# Shaping a minibinder against a nucleoside triphosphate pyrophosphatase

A lone phenylalanine, on a strand flanked by a helix and a serine-rich loop, marks this site on a nucleoside triphosphate pyrophosphatase from Hyphomicrobiales. All structures and outcomes here are model predictions, so experiments might show different effects on binding.

Target: MATRAAARLILASQSASRQMLLRRAGVTFEALPADLDERAIEQSSSLVEASQIAALLAREKAKHVGRAHPEAYVIGADQTLGLGSKIFAKAESRAEARSQLKSMCGQTHELHSAVAVVRGESILFETLSSARMTVRPLTEAQIDAYLDLVGDAVMASVGGYQLEGAGVHLFEKIEGDYFTILGLPLLPLLGFLRGHGLAPLA

Starting binder: GIQHNMSIKMIAEAEEEVEKVAEEDAEEMVENAKDYLDDGDEIIVTIKVYLKGQTDKSEYYELIATYKKKEDGSSSITYKFEKKEQ

Modelled complex:
Amino acid sequence: MATRAAARLILASQSASRQMLLRRAGVTFEALPADLDERAIEQSSSLVEASQIAALLAREKAKHVGRAHPEAYVIGADQTLGLGSKIFAKAESRAEARSQLKSMCGQTHELHSAVAVVRGESILFETLSSARMTVRPLTEAQIDAYLDLVGDAVMASVGGYQLEGAGVHLFEKIEGDYFTILGLPLLPLLGFLRGHGLAPLA
Amino acid sequence: GIQHNMSIKMIAEAEEEVEKVAEEDAEEMVENAKDYLDDGDEIIVTIKVYLKGQTDKSEYYELIATYKKKEDGSSSITYKFEKKEQ
Repeated sequence: MATRAAARLILASQSASRQMLLRRAGVTFEALPADLDERAIEQSSSLVEASQIAALLAREKAKHVGRAHPEAYVIGADQTLGLGSKIFAKAESRAEARSQLKSMCGQTHELHSAVAVVRGESILFETLSSARMTVRPLTEAQIDAYLDLVGDAVMASVGGYQLEGAGVHLFEKIEGDYFTILGLPLLPLLGFLRGHGLAPLA
Repeated sequence: GIQHNMSIKMIAEAEEEVEKVAEEDAEEMVENAKDYLDDGDEIIVTIKVYLKGQTDKSEYYELIATYKKKEDGSSSITYKFEKKEQ
């Protein structure tokens, strides 16, 4: 028997992909924005590696929303992209997205997806999972066709793609689990949630 | 004209390499986008660089590359490179 009144779960994310993953897994949750300045947090930290930044931002998003909802379990998440020594943020324009995609053509980049769960002031769970993404050696015409196909969605995710959509056409090889690429290390997260009565099949 | 802002964060292996690698990456970003410009437009690339092994971000380097496509079709690029402290 599950009682929603006794255990409230919040996803501190506006990501359509993260919400879809939890919803389709049968998890009951509320989605709220984290509403914090991620660039300021990253810049004031001692962390420079893409994976460490993802872990930091996941934690800070969960803590931020958790302070406003101290009785709830709050999931924070973040995803970063590393290409060799470079770390790309979400593109803010088509021109930036085009430039990032051209840099990734024929190369392998890494996605780092982090999750943290807090309650009150306490961090109860943290994990990180990574995927290696090998992009086809696309021509400029193919890149422009992709940008036309996806439109503004190119700015919704780091790397300019959603693998669950047309982004699948960019790749020659994918090494890592699907959920990690979409933005959540879902299996370990669900394991934690089940242990706290927040997911089916406990 | 339209101003296209772009940014990269990167990690350099050694302090003496920072300016060189930042310029190379800025030139790549510009090259990847410059055909998108109309005359009178510009691209501004901001690159923040940290040293590998750095345990805090109180110091970093910043390169700003400004590429202008002038109304006569000619182009120019300028760089500003600075060590920053928080």

The binder's first strand pairs with the target backbone at Ser85 and Ile87, while its helix meets the target helix around Ser99. Each step modifies the best design so far and is compared with it.

## Q86T

Binder Gln86, the last residue, only grazes target Gln43. What does a shorter polar side chain do?

The calculation has no preference, and the change is dropped. Thr86 finds no lasting partner, and a new hydrogen bond from binder Tyr36 to target Asp144 brings no evident gain.

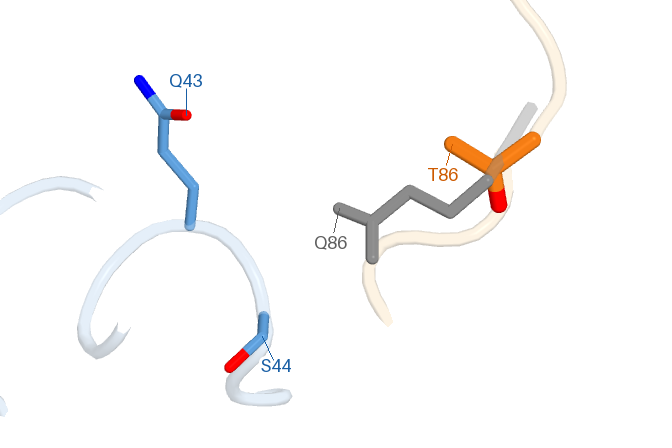
Q86T near target Gln43 and Ser44, with the old side chain gray, the new one orange and target residues blue. In every panel, a dashed line is a polar contact in that particular model; a bond that most other predictions lack is treated as absent in the text.

## A33F + Y36H

Binder Ala33 brushes target Ala95 and Ser99; Tyr36 rests on Arg94 and Ala95, hydrogen-bonding to the arginine. How does this pair fare?

It is favored by the calculation and carried forward. Phe33 packs against target Ala95 and Arg98, and His36 touches and hydrogen-bonds to Arg98. Better coverage of that arginine may help, though neither change can take sole credit.

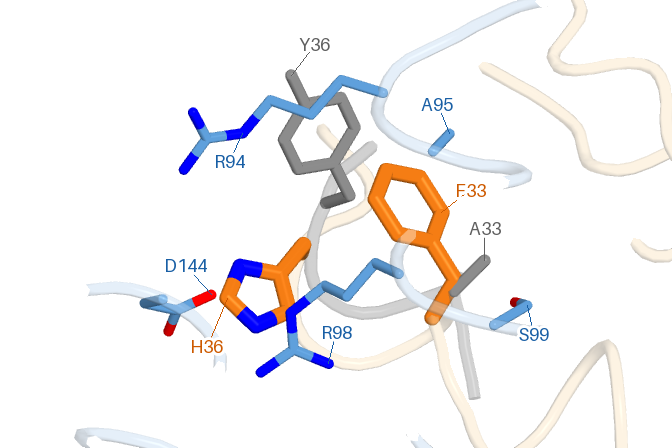
A33F + Y36H beside target Arg94, Ala95 and Arg98.

## F33M

Binder Phe33 lies against target Ala95 and Arg98. What if a flexible chain replaces the ring?

The calculation strongly disfavors it. Met33 touches Ser99 instead of Arg98, and binder Met6, Ser7 and Met29 lose contacts with the target helix, suggesting that methionine unsettles its neighbors.

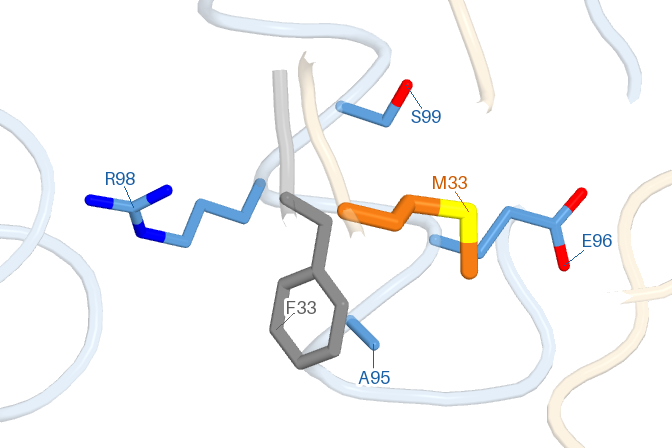
F33M beside target Ala95, Arg98 and Ser99.

## I8M + K57L

Binder Ile8 sits on target Lys86 and Phe88. Lys57 lies along the target loop, forming a salt bridge with Glu42 and a hydrogen bond to the Leu47 backbone. Do the substitutions matter?

The pair comes out about even and is set aside. Met8 keeps the same partners, while Leu57 touches target Ser45, Ser46 and Val48 without polar bonds. Nonpolar packing may be enough there.

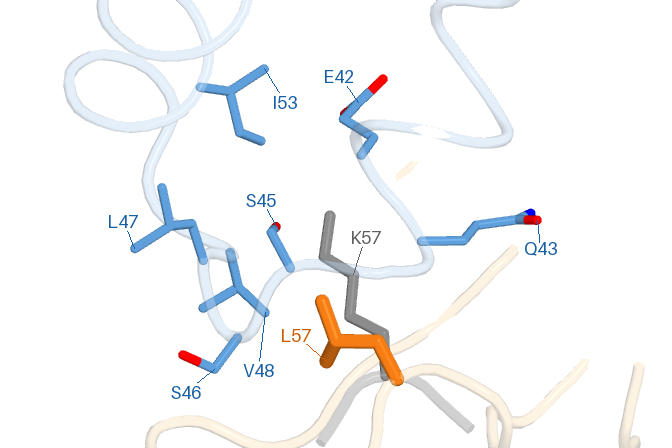
K57L among target Glu42, Ser46, Leu47 and Val48.

## M29Q + N32D

Binder Met29 and Asn32 both meet target Ser99, and Asn32 also reaches Arg98, Lys102 and Ser103. What follows from greater polarity?

This step is heavily disfavored, with no reliable placement of the binder. Glutamine is less hydrophobic than methionine, and aspartate cannot donate asparagine's hydrogen bond to the Ser99 backbone; either could be responsible.

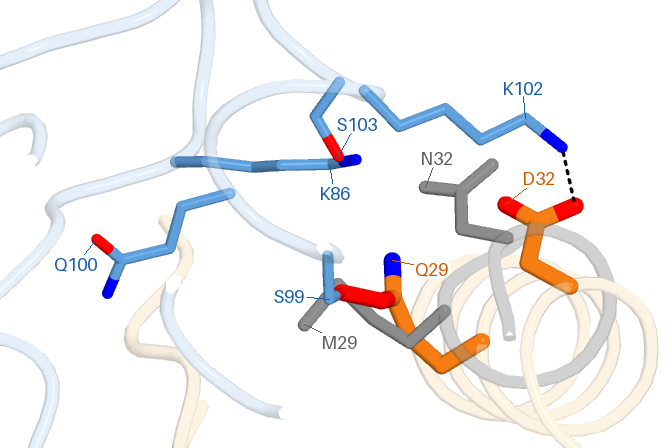
M29Q + N32D near target Ser99, Lys102 and Ser103.

## I11R + N32E

Binder Ile11 packs against target Val48 and Glu49 and pairs with the Ser85 backbone; Asn32 contacts Ser99 and Lys102. How do charges fare at these positions?

The calculation strongly disfavors them and yields no dependable complex. Despite opposite charges nearby, losing a hydrophobic contact or a hydrogen-bond donor may cost too much.

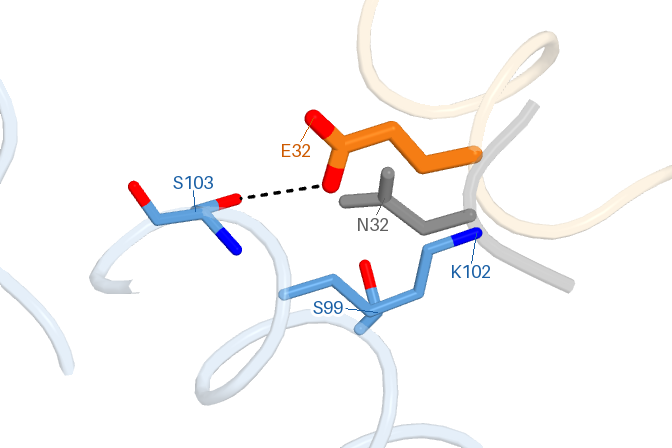
N32E near target Ser99, Lys102 and Ser103.

## I8A

Binder Ile8 covers target Lys86 and Phe88. What happens with only a methyl group?

Alanine is sharply disfavored, and the binder's position becomes uncertain. It is probably too short to cover the phenylalanine ring and the lysine's hydrocarbon stem.

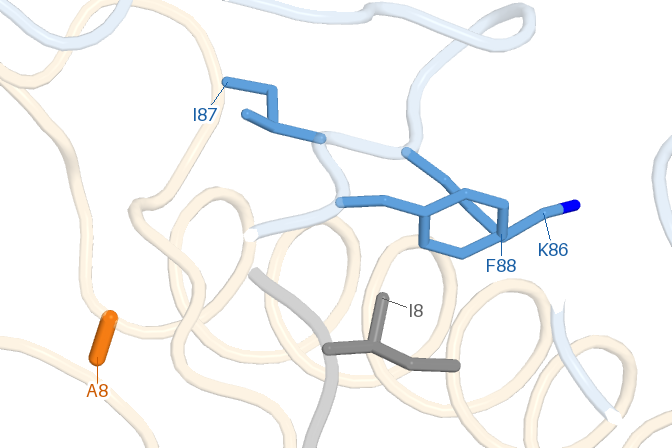
I8A, laid onto the earlier design's pose, beside target Lys86 and Phe88.

## I8Y

Binder Ile8 is again the starting point, against target Lys86 and Phe88. What does a phenol ring do?

The calculation favors tyrosine, which is kept. Its partners are the same, although binder Lys9 stops packing on target Ile87. A broad ring plausibly covers this surface more fully.

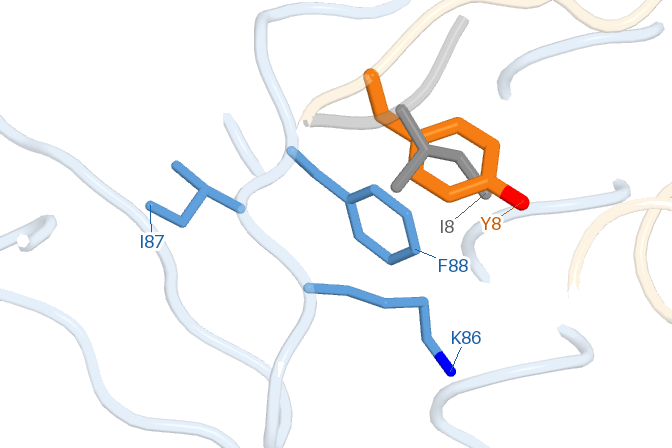
I8Y beside target Lys86, Ile87 and Phe88.

## Y8F + Q86H

Binder Tyr8 rests on target Lys86 and Phe88, and binder Gln86 skims target Gln43. How do phenylalanine and histidine compare?

They are strongly disfavored. Phe8 keeps both partners and His86 hydrogen-bonds to the target Gln43 backbone, while binder Lys57 loses target Val48. The missing hydroxyl or a tug at the terminus might matter, but the contacts leave the size of the drop unexplained.

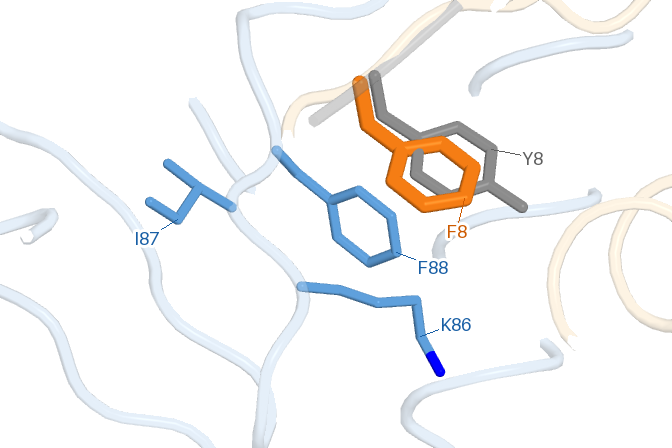
Y8F beside target Lys86, Ile87 and Phe88.

## M6F + F33A

Binder Met6 touches target Ala95, Glu96 and Ser99, and Phe33 touches Ala95 and Arg98. What comes of moving the ring from helix to strand?

This exchange is favored by the calculation and becomes the best design so far. Phe6 inherits methionine's partners, Ala33 makes only glancing contact, and binder Asn32 loses its bond to target Ser103. One ring may suffice over Ala95, though the two changes are not separated.

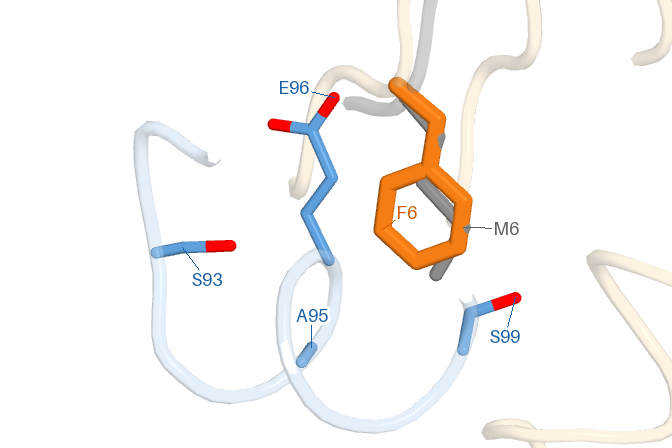
M6F against target Ala95, Glu96 and Ser99.

## Y60F + Q86K

Binder Tyr60 and Gln86 both just reach target Gln43. What is the effect of removing a hydroxyl and adding a charge?

The calculation is indifferent, so neither is retained. Both new residues stay at the fringe, which likely explains the tolerance.

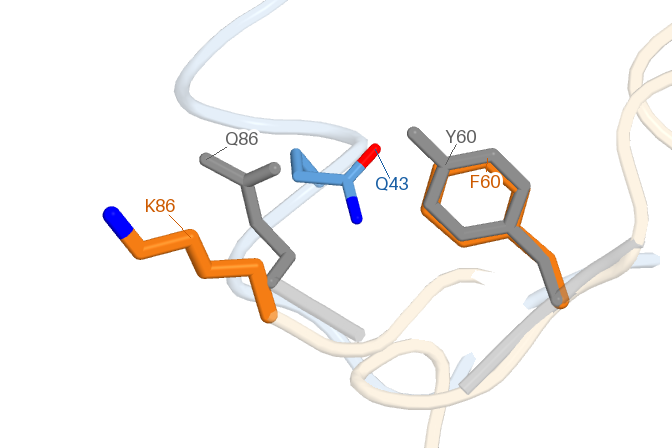
Y60F + Q86K near target Gln43.

## Y8V + K57F

Binder Tyr8 covers target Lys86 and Phe88; Lys57 follows the loop and hydrogen-bonds to the Glu42 and Leu47 backbones. How do valine and phenylalanine serve?

The combination is heavily disfavored. Val8 retains its partners, but Phe57 touches only target Ser46 and Val48, and binder Met29 loses its packing on Phe88, Ser99 and Gln100. Valine's small size is a plausible cause, given the alanine result, though Phe57 may contribute.

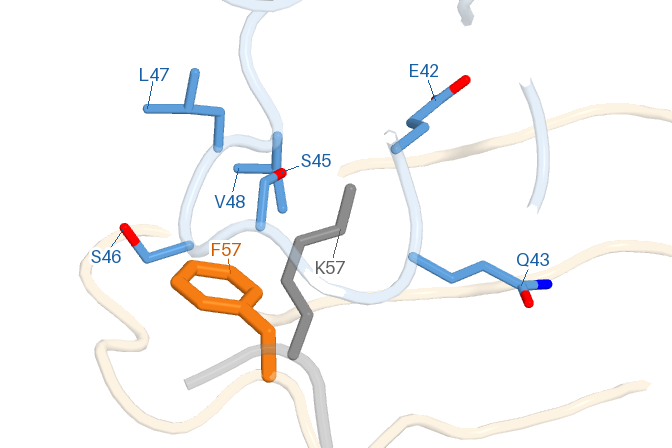
K57F near target Ser46, Leu47 and Val48.

## Y8I

Binder Tyr8 lies on target Lys86 and Phe88, now with Phe6 nearby. How does the original isoleucine compare in this setting?

It is disfavored by the calculation. Ile8 keeps both partners and binder Lys9 and Met10 gain packing, but Lys57 loses its hydrogen bonds to the target. Tyrosine again appears to be the better fit.

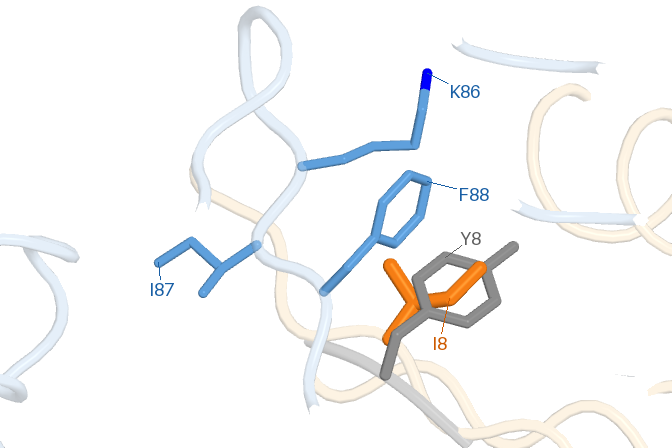
Y8I beside target Lys86, Ile87 and Phe88.

## K57L

Binder Lys57 runs along target Ser45 to Val48, bonding to the Glu42 and Leu47 backbones. What does leucine do alone?

The two are about level in the calculation, and lysine stays. Leu57 packs against target Gln43, Ser45, Leu47 and Val48, suggesting that an aliphatic chain can do without those hydrogen bonds.

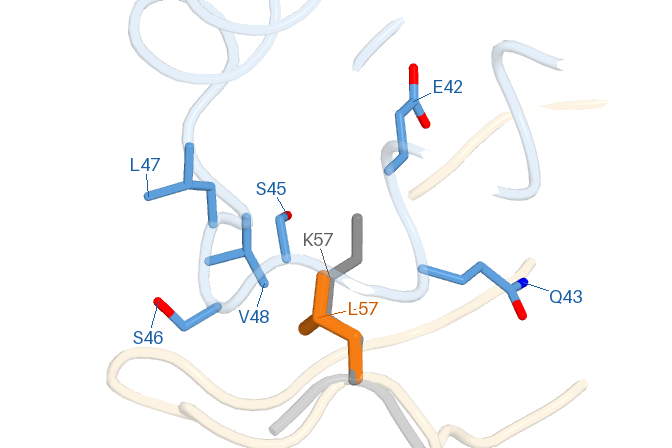
K57L among target Gln43, Ser45, Leu47 and Val48.

## I11A + D25P

Binder Ile11 contacts target Val48, Glu49 and Ser85, while Asp25 forms a salt bridge with target Lys86. What results from alanine and proline?

The calculation strongly disfavors the pair and cannot place the binder with confidence. Alanine offers less packing, while proline removes the charge and may distort the binder helix. Either could explain the result.

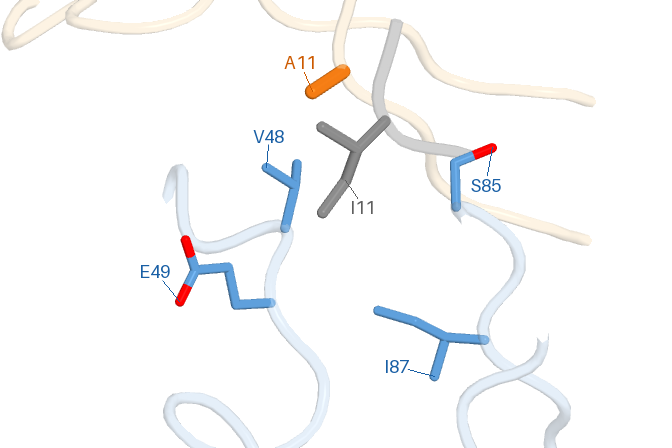
I11A near target Val48, Glu49 and Ser85.

## F6Y + M29W

Binder Phe6 covers target Ala95, Glu96 and Ser99, and Met29 touches Phe88, Ser99 and Gln100. How does the interface respond to larger side chains?

They are sharply disfavored. Both keep their packing partners, but binder His4 loses target Ala95, and binder Ser7, residue 29 and Asn32 lose hydrogen bonds to the target helix. Binder Asp35 also approaches the like-charged target Glu140. The added bulk may shift the binder out of position.

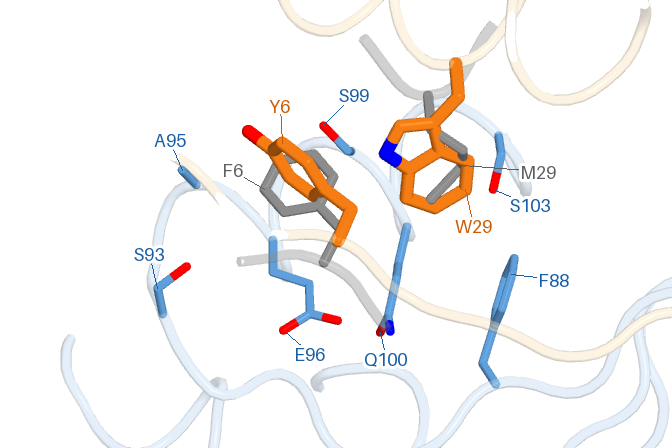
F6Y + M29W beside target Phe88, Ala95, Glu96 and Ser99.

## N32Y + T55H

Binder Asn32 packs on target Ser99 and Lys102 and bonds to the Ser99 backbone; Thr55 grazes Ser46. What do rings do here?

The calculation disfavors them. Tyr32 adds contacts with target Arg98 and Ser103 but gives up the Ser99 bond, His55 has no stable partner, and binder Lys57 loses its bond to target Glu42. The lost hydrogen bonds may outweigh the extra packing.

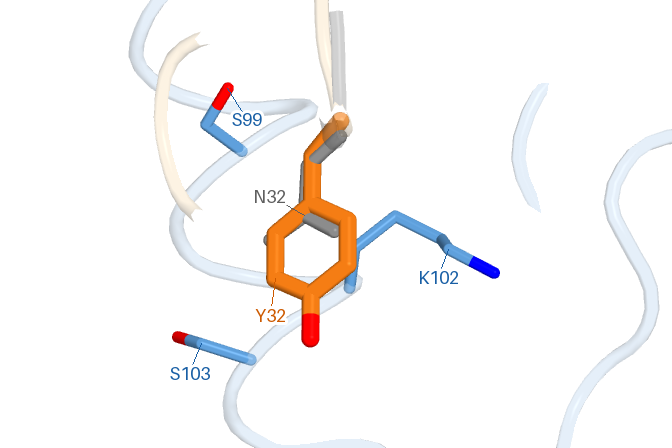
N32Y beside target Ser99, Lys102 and Ser103.

## The resulting design

The best design carries M6F + I8Y + Y36H, with position 33 back at alanine. The calculation strongly favors it over the start and models its interface with confidence.

Final binder: GIQHNFSYKMIAEAEEEVEKVAEEDAEEMVENAKDHLDDGDEIIVTIKVYLKGQTDKSEYYELIATYKKKEDGSSSITYKFEKKEQ

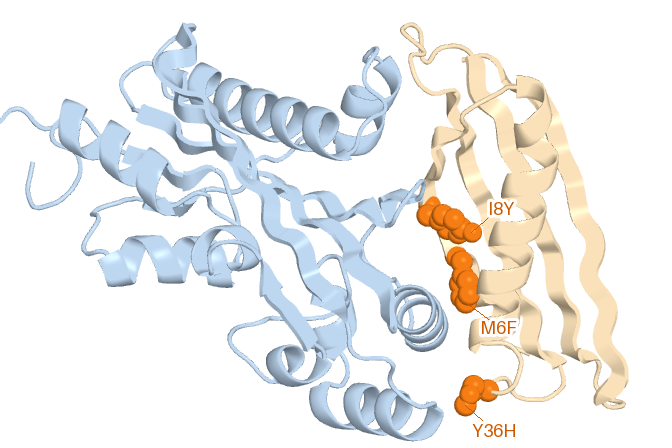
The final complex, with the target pale blue, the binder pale orange and side chains that differ from the start as orange spheres.

## What this target wants

The predictions favor a binder strand paired with target Ser85 and Ile87, carrying tyrosine at position 8 over Lys86 and Phe88. Phenylalanine at binder position 6, with alanine at 33, suits the target helix around Ala95, and His36 lies against target Arg98.

The favored designs also retain hydrophobic Ile11 and Met29, and Asn32 as a donor to the target Ser99 backbone, although these were only changed in pairs. Binder Asp25 and Glu28 complement target Lys86, and binder Lys9 complements target Glu42. Position 57 accepts lysine or leucine, while the changes at 60 and 86 bring no predicted gain.

The predictions argue against small residues at binder position 8 and methionine at 33. Less certainly, they discourage acids at 32, arginine or alanine at 11, proline at 25, and enlarging 6 and 29 together.